# Side-chain replacements in a nanobody modelled against a Rieske domain protein

The target is a Rieske domain-containing protein from Desulfobulbales, and the sequence used may represent a single domain of it.

Target sequence: MSTKFSRRSLLAWLGGLALALPLFRFIGFKVPRKPIYIEIHKSAPTNGVIVNSNFILFDKDDSCWALSRKCTHLGCKLNYLEEMDILECPCHQSKFNSTTGAVIEGPAKKPLQFYTVEKRDNDPLYVVTI

The binder is a nanobody (VHH) of 124 residues.

Starting sequence: QVQLQESGGGLVQAGGSLRLSCAASGRIPSNLIVGWFRQAPGKEREFVAAVLRSSPYTYYADSVKGRFTISRDNAKNTVFLQMNSLKPEDTAVYYCAGMRPGGGIVDAENYDYWGKGTQVTVSS

The two are predicted to dock like this:
């Protein structure tokens, strides 16, 4: 008992598979994203703020959190304005609350992403999960 | 631990006004975020408004913006929700809730402290 496949049939199956594989990646096959851990080896200064290239970390009032520096409008890198205690986008002046990440002023319409912060007694003093 | 107690709910005619209060007691963090949520029968709990204890900024759901005003009196540890131009669709149980920084303010799952709720009924 045997089944025979023609060479053209096998090539059609292989060709179909080759076309389908990129479509799976393109149309939404998702691999779970591996977390990235960023170690912080210093304590927060007197103002309780640590600026990193990807996030701003706050350690204030027995609370510790981190907000993405990526503006939700067009992705420009946000600056922390200490006097006003806000994050501001230099591109179009969107403003975000430093505690909640919520939009104070557009053109941005969505809040900032939070990153998980682990505060430790020993070095690394903070670990941020992106 | 923070305890929250709502008051001021009741029955009101459409177009009317009502003022809710949320009194906080216990060990209140200086960075506490106080929010109002509401839940109508058969619906998911939804965000209404929030204010920070330490900041002048206020936040509103689009459905209430321009009609509701949230405010606070830090000396009395009380947050108020002034509800104007009330509509039948505002009928719900209103909850006062509190959270510390570390998550988005519109997500009820981020709130650690909850009041018992107060009924608001808007008749046509």
């Amino acid at each position: 008992m045997s089944t025979k496949f023609s060479r053209r049939s096998l090539l059609a199956w292989l060709g179909g598979l080759a076309l389908a594989l990129p479509l799976f990646r393109f149309i939404g096959f998702k691999v779970p994203r591996k977390p990235i851990y960023i170690e912080i080896h210093k304590s927060a200064p007197t103002n309780g703020v640590i600026v990193n290239s990807n996030f701003i970390l706050f350690d204030k009032d027995d609370s510790c959190w981190a907000l993405s520096r990526k503006c939700t409008h067009l992705g420009c890198k946000l600056n922390y304005l200490e006097e006003m205690d806000i994050l501001e986008c230099p591109c179009h002046q969107s403003k975000f609350n430093s505690t909640t990440g919520a939009v104070i002023e557009g053109p941005a319409k969505k809040p900032l992403q939070f990153y998980t912060v682990e505060k430790r007694d020993n070095d690394p003093l903070y670990v941020v999960t992106i | 631990q923070v305890q929250l107690q709502e008051s001021g709910g009741g029955l009101v005619q459409a177009g009317g006004s009502l003022r809710l209060s949320c009194a906080a007691s216990g060990r209140i963090p200086s960075n506490l975020i106080v929010g109002w949520f509401r839940q109508a029968p058969g619906k998911e709990r939804e965000f209404v408004a929030a204010v920070l204890r330490s900041s002048p900024y206020t936040y509103y759901a689009d459905s209430v913006k321009g009609r509701f005003t949230i405010s606070r009196d830090n000396a009395k540890n009380t947050v108020f929700l002034q509800m104007n131009s009330l509509k039948p669709e505002d009928t719900a149980v209103y909850y006062c809730a509190g959270m510390r920084p570390g998550g988005g303010i519109v997500d009820a799952e981020n709130y650690d402290y909850w009041g018992k709720g107060t009924q608001v009924t808007v008749s046509s």

The site combines strands and loops of the target and takes in Lys60 to Trp65, Asn97 to Ile104 and their neighbours. Residues are numbered sequentially along each chain, not by an antibody scheme. All structures and changes in binding are computed, and none has been confirmed by measurement.

In the starting design, the binder's CDR1 loop forms hydrogen bonds to target Asp61 and Ser63, CDR2 covers the stretch from target Asn97 to Ile104, and CDR3 reaches target Trp65, Thr99 and Thr100. Each step makes one or more replacements in the parent, meaning the best design so far, and is compared with it.

## 1. p.Gly104Trp

Binder Gly104, in CDR3, only grazes target Phe114. Predicted affinity after p.Gly104Trp stands above that of the parent. The tryptophan lies against target Pro111 and Phe114, and its broad ring probably covers nonpolar surface that glycine leaves exposed. Elsewhere, binder Tyr57 trades target Ile104 for Asn97 and Thr100, binder Ile33 leaves target Thr100, and binder Tyr59 loses its hydrogen bond to target Asn97. The variant becomes the parent.

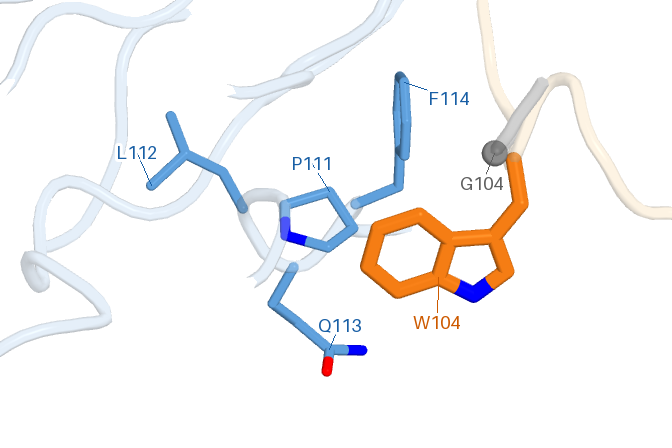
Close-up of p.Gly104Trp, with the old residue in gray, the new side chain in orange and target Pro111, Leu112, Gln113 and Phe114 in blue. Only one of the repeated predictions is pictured each time, with dashes for its possible hydrogen bonds; the discussion ignores those that don't recur across predictions.

## 2. p.Asn31His + p.Tyr57Phe

Binder Asn31, in CDR1, touches target Asp61 and hydrogen-bonds to Ser63. Binder Tyr57, in CDR2, rests on target Asn97, Thr100 and Ala102. With both replacements, binding is predicted to improve greatly.

The histidine sits against target Lys60 and Trp65, while the phenylalanine keeps the tyrosine's partners. Binder Arg100 exchanges hydrogen bonds to target Ser63 and the Asp61 backbone for a salt bridge with Asp62, and binder Pro101 gains contact with target Ser63. A ring beside target Trp65 may help, as may shedding a hydroxyl that is costly to bury, but the two effects cannot be separated. Both replacements are carried forward.

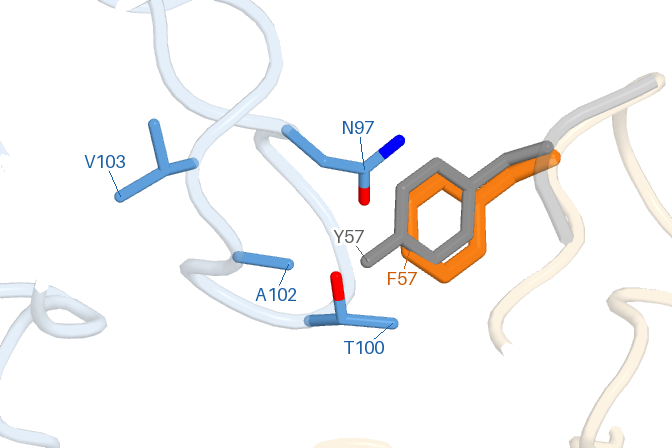
Close-up of p.Tyr57Phe with target Asn97, Thr100, Ala102 and Val103.

## 3. p.Phe57Ile + p.Arg100Lys

Binder Phe57 covers target Asn97, Thr100 and Ala102. Binder Arg100, in CDR3, holds target Asp62 through a salt bridge and a hydrogen bond to its backbone. When the pair is modelled, the complex is destabilized.

The isoleucine only brushes target Asn97, and the lysine, although still positive, makes only marginal contact with target Asp62 and Ser63. Binder Tyr59 gains a hydrogen bond and packing with target Thr100, apparently without compensating. Either replacement could account for the loss, and the parent is retained.

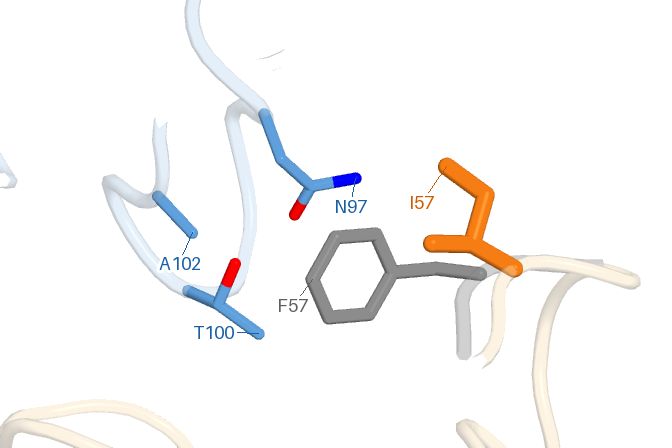
Close-up of p.Phe57Ile with target Asn97, Thr100 and Ala102.

## 4. p.Ser30Gly + p.Ser55Arg

Binder Ser30, in CDR1, lies against target Asp61 and hydrogen-bonds to it, while binder Ser55, in CDR2, is at the fringe of target Asn97. With these replacements, the target is expected to find the binder a far looser partner. The variant cannot be placed reliably, so its contacts are unknown. Glycine removes a hydrogen-bonding hydroxyl and arginine adds bulk and charge, either of which might be responsible. Neither is kept.

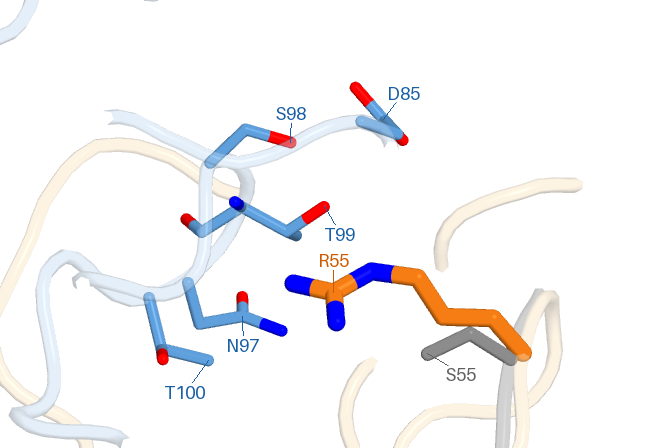
Close-up of p.Ser55Arg, laid onto the parent's pose, with target Asp85, Asn97, Ser98, Thr99 and Thr100.

## 5. p.Leu52Tyr + p.Arg100Leu

Binder Leu52, in CDR2, sits against target Thr99 and Thr100, and binder Arg100 pairs with target Asp62. Together the replacements render the binder far less potent in predicted binding. No dependable binding geometry emerges. The variant both enlarges a side chain within the interface and removes a salt bridge, and this step alone cannot tell the two apart. The parent stands.

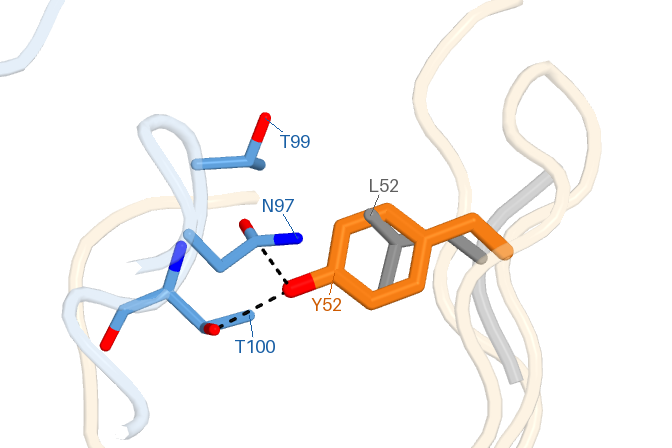
Close-up of p.Leu52Tyr with target Asn97, Thr99 and Thr100.

## 6. p.Phe57His

The ring of binder Phe57 lies across target Asn97, Thr100 and Ala102. Computed affinity after p.Phe57His falls far below that of the parent. The histidine leaves those residues for target Ile104, while binder Ile33 regains target Thr100. Histidine is smaller and more polar than phenylalanine, which suggests that this position needs a large, mostly nonpolar face and that aromaticity alone is insufficient. Phenylalanine stays.

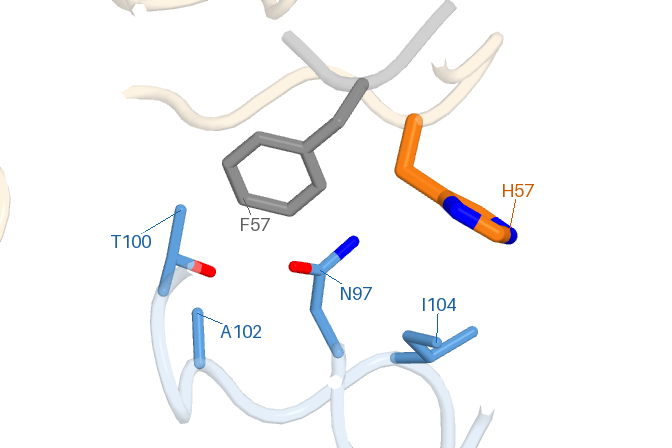
Close-up of p.Phe57His with target Asn97, Thr100, Ala102 and Ile104.

## 7. p.Leu52Tyr

Binder Leu52, which contacts target Thr99 and Thr100, is now replaced on its own. Binding is predicted to be severely compromised, and again the complex cannot be modelled with confidence. The tyrosine is therefore sufficient to produce a loss like that in step 5. Its long, rigid side chain probably does not fit against the target's threonines. It is discarded.

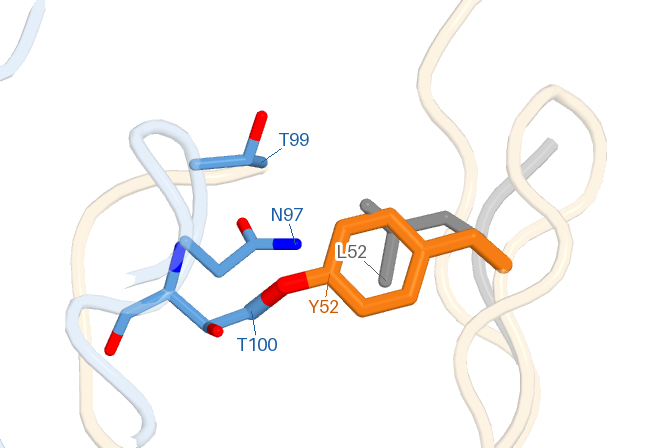
Close-up of p.Leu52Tyr with target Asn97, Thr99 and Thr100.

## 8. p.Gly102Ala

Binder Gly102, in CDR3, makes glancing contact with target Trp65 and Phe114. When p.Gly102Ala is modelled, the stability of the complex is essentially unaffected. The alanine just reaches target Phe114, and binder Pro101 loses contact with target Ser63. There seems to be room for a methyl group, but it buries too little to bring a benefit. The parent keeps glycine.

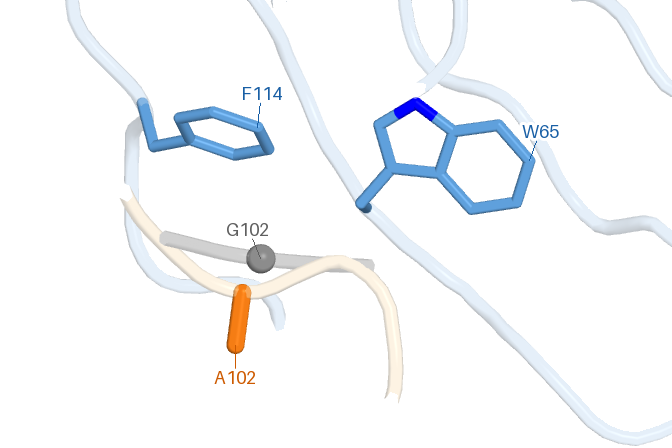
Close-up of p.Gly102Ala with target Trp65 and Phe114.

## 9. p.Pro101Glu

Binder Pro101, in CDR3, nestles against target Ser63, Trp65 and Thr99. With glutamate here, the binder is expected to be a much looser partner for the target. The model yields no trustworthy arrangement of the complex. Proline offers a compact nonpolar ring and restrains the loop backbone, and the likely cost comes from giving up both while bringing a charge up to the target's tryptophan. The replacement is dropped.

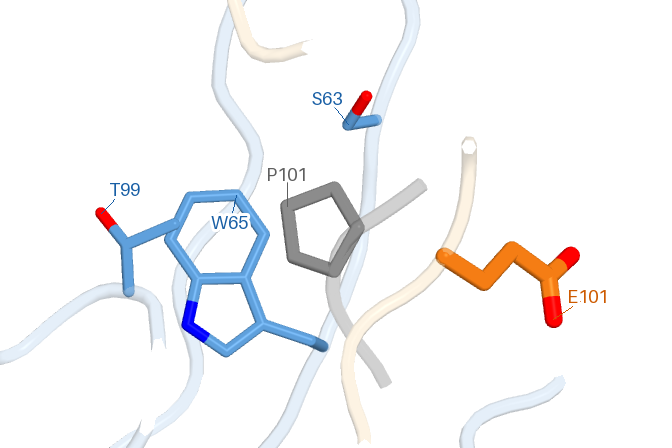
Close-up of p.Pro101Glu, laid onto the parent's pose, with target Ser63, Trp65 and Thr99.

## 10. p.Arg100Leu

Binder Arg100 forms a salt bridge with target Asp62 and a hydrogen bond to its backbone. On its own, p.Arg100Leu renders the binder neither appreciably more nor less potent in predicted binding. Both interactions disappear, and the leucine only skims target Ser63.

The salt bridge thus appears to add little, perhaps because water competes well for both charges. This also points to position 57 as the likelier source of the loss in step 3, although the lysine is never tested alone. The parent is unchanged.

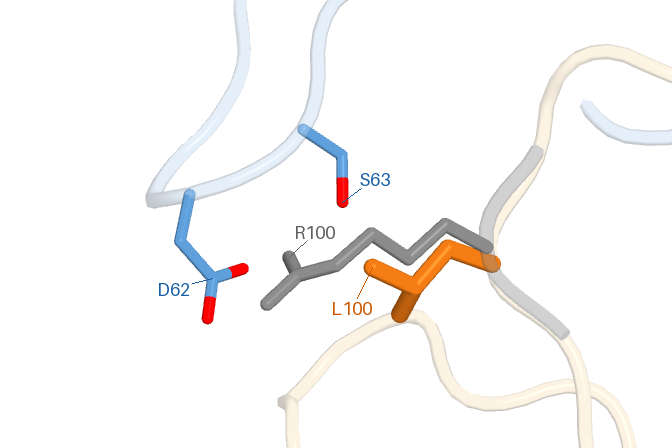
Close-up of p.Arg100Leu with target Asp62 and Ser63.

## 11. p.His31Leu + p.Gly102Glu

Binder His31 leans on target Lys60 and Trp65, and binder Gly102 lies at the edge of target Trp65 and Phe114. Predicted affinity after the two replacements is far below that of the parent. The position of the binder becomes too uncertain to assign contacts. Loss of the histidine ring could be the cause, as could a carboxylate beside the target's aromatic residues. Neither replacement is carried forward.

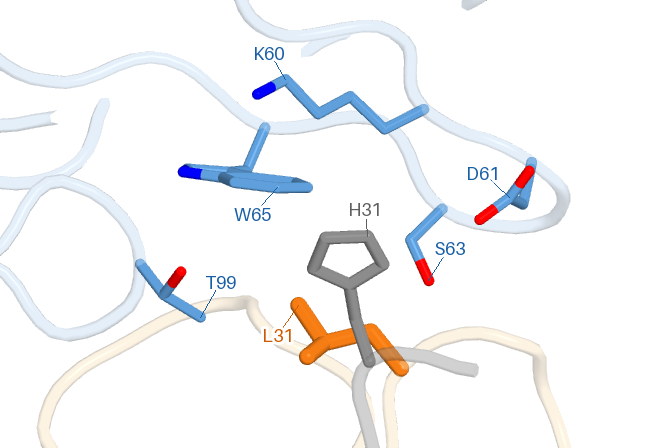
Close-up of p.His31Leu, laid onto the parent's pose, with target Lys60, Asp61, Ser63, Trp65 and Thr99.

## 12. p.Ser30Leu

Binder Ser30 touches target Asp61 and forms a hydrogen bond with it. If leucine takes its place, binding is predicted to be compromised. The leucine still contacts target Asp61, but the hydrogen bond is gone. An acidic residue is probably better served by a small polar neighbour than by a hydrocarbon. Serine is retained.

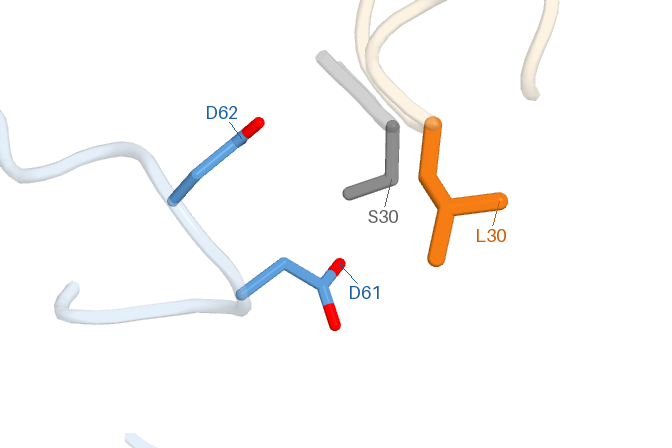
Close-up of p.Ser30Leu with target Asp61 and Asp62.

## 13. p.Pro101Arg

The ring of binder Pro101 meets target Ser63, Trp65 and Thr99. When p.Pro101Arg is modelled, the complex is strongly destabilized. The arginine makes only weak contact with target Ser63, Cys64 and Trp65. Binder Pro29, Ser30 and His31 form new contacts with target Asp61, but binder Leu52 loses target Thr100 and binder Arg100 loses its salt bridge.

Since side chains of either charge fare badly here, proline's compact shape and backbone restraint are probably what matter. The parent stands.

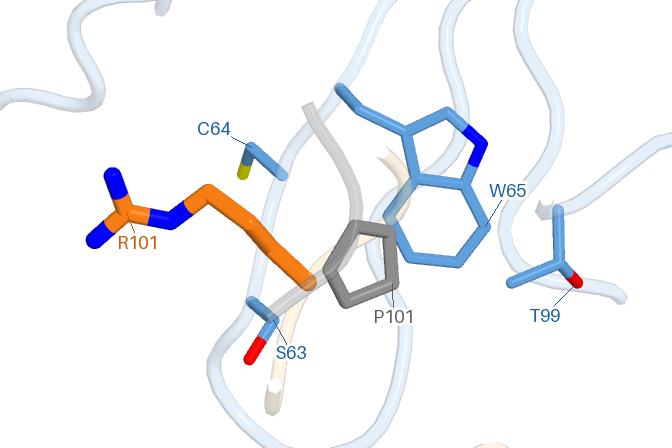
Close-up of p.Pro101Arg with target Ser63, Cys64, Trp65 and Thr99.

## 14. p.Leu52Ala

Binder Leu52 abuts target Thr99 and Thr100. With alanine in its place, the target is expected to find the binder a tighter partner. The alanine retains only target Thr99, but its neighbours rearrange. Binder Ile33 now meets target Thr99 and Thr100, and binder Ser54 hydrogen-bonds to target Thr99. Binder Phe57 moves from target Asn97, Thr100 and Ala102 to Ile86 and Ile104.

A smaller residue plausibly lets the surrounding side chains settle against the target, consistent with the large predicted loss for tyrosine at this position. The variant becomes the parent.

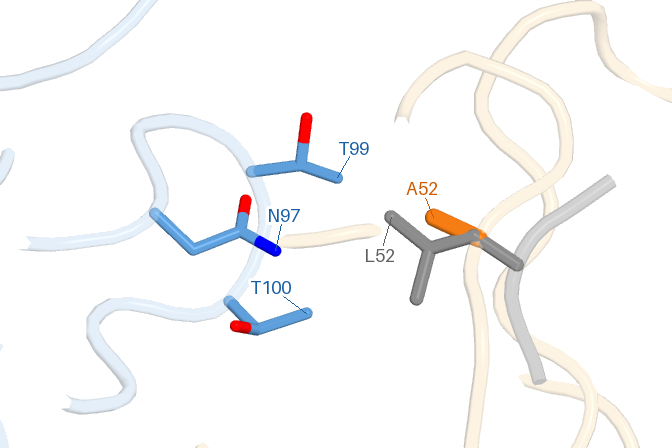
Close-up of p.Leu52Ala with target Asn97, Thr99 and Thr100.

## 15. p.Ile33Val + p.Phe57Leu

Binder Ile33, in CDR1, presses against target Thr99 and Thr100, and binder Phe57 spans target Ile86 and Ile104. The two replacements render the binder much less potent in predicted binding.

The valine hardly reaches the threonines, the leucine keeps only target Ile104, and binder Ala52 loses target Thr99. Binder Tyr59 gains hydrogen bonds to target Asn97 and Thr100. Trimming both side chains probably costs more packing than these bonds repay, though the share of each is unknown. Both replacements are discarded.

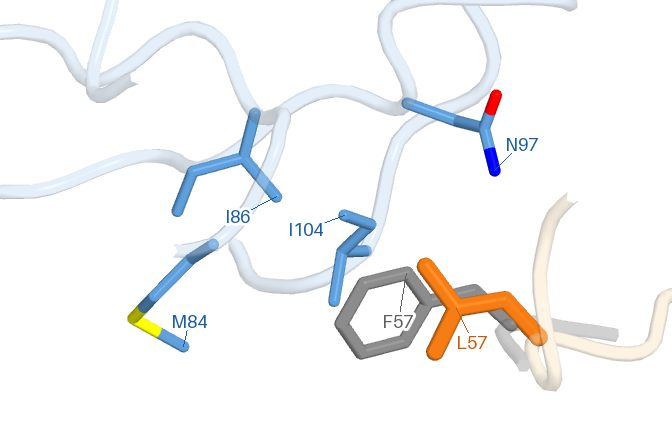
Close-up of p.Phe57Leu with target Met84, Ile86, Asn97 and Ile104.

## 16. p.Ser30Ile + p.Gly102Met

Binder Ser30 hydrogen-bonds to target Asp61, and binder Gly102 lightly touches target Trp65 and Phe114. Computed affinity after these replacements stands far below that of the parent. No reliable model of the complex is obtained. Isoleucine lacks the serine hydroxyl, as leucine does in step 12, and methionine may crowd the target's aromatic residues, but neither effect is isolated. The parent is retained.

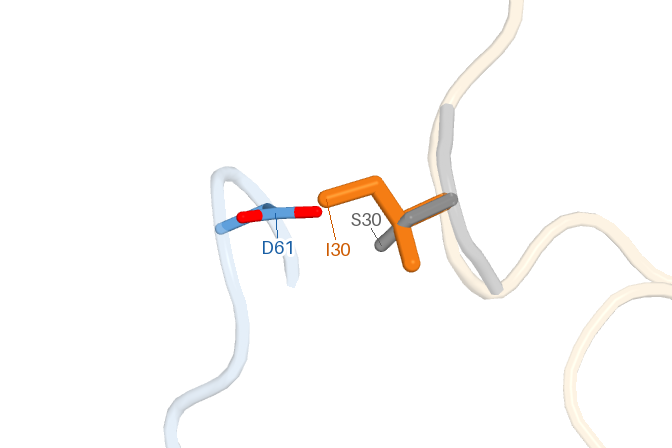
Close-up of p.Ser30Ile, laid onto the parent's pose, with target Asp61.

## The final design

The best design is that of step 14, which carries p.Asn31His + p.Leu52Ala + p.Tyr57Phe + p.Gly104Trp. It is predicted to bind far better than the starting design, and its interface is modelled with confidence.

Final sequence: QVQLQESGGGLVQAGGSLRLSCAASGRIPSHLIVGWFRQAPGKEREFVAAVARSSPFTYYADSVKGRFTISRDNAKNTVFLQMNSLKPEDTAVYYCAGMRPGGWIVDAENYDYWGKGTQVTVSS

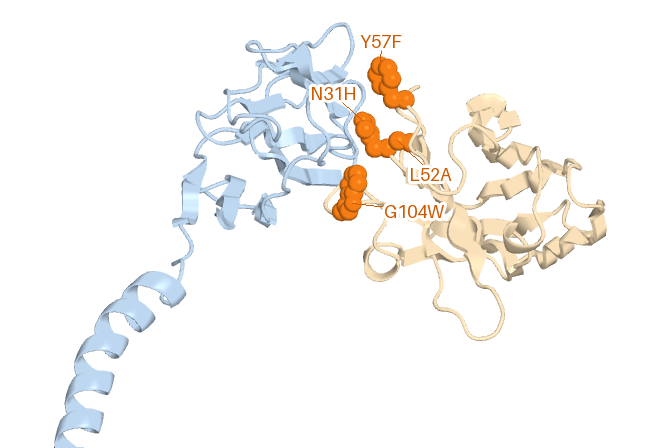
The whole final complex, with the target in pale blue, the binder in pale orange and the side chains that differ from the start as orange spheres.

## What the target wants from a binder

The predictions favor close packing by rings and nonpolar side chains. In CDR3, they favor proline at binder position 101, against target Trp65 and Thr99, and tryptophan at 104, which in the final model lies against target Ala102 and Pro111. Binder Ile105 adds contact with target Thr100 but is never varied. Glycine and alanine serve about equally at binder position 102, whereas the salt bridge from binder Arg100 to target Asp62 appears dispensable.

In CDR2, the predictions favor a small residue at binder position 52 and a large nonpolar ring at 57, over target Ile86 and Ile104. Binder Ser54 and Ser55 supply hydrogen bonds to target Thr99 and Asn97, respectively, and binder Tyr59 rests on target Ala102. In CDR1, serine is preferred at binder position 30, facing target Asp61. Binder His31, against target Lys60 and Trp65, and binder Ile33, against the target's threonines, also look worth keeping, although each is changed only alongside another residue.

The clearest things to avoid in the binder, according to the predictions, are a bulky ring at position 52, a charged side chain at 101, histidine at 57 and leucine at 30. Aliphatic residues at 57 and long side chains at 102 are also suspect, but that evidence comes only from paired replacements.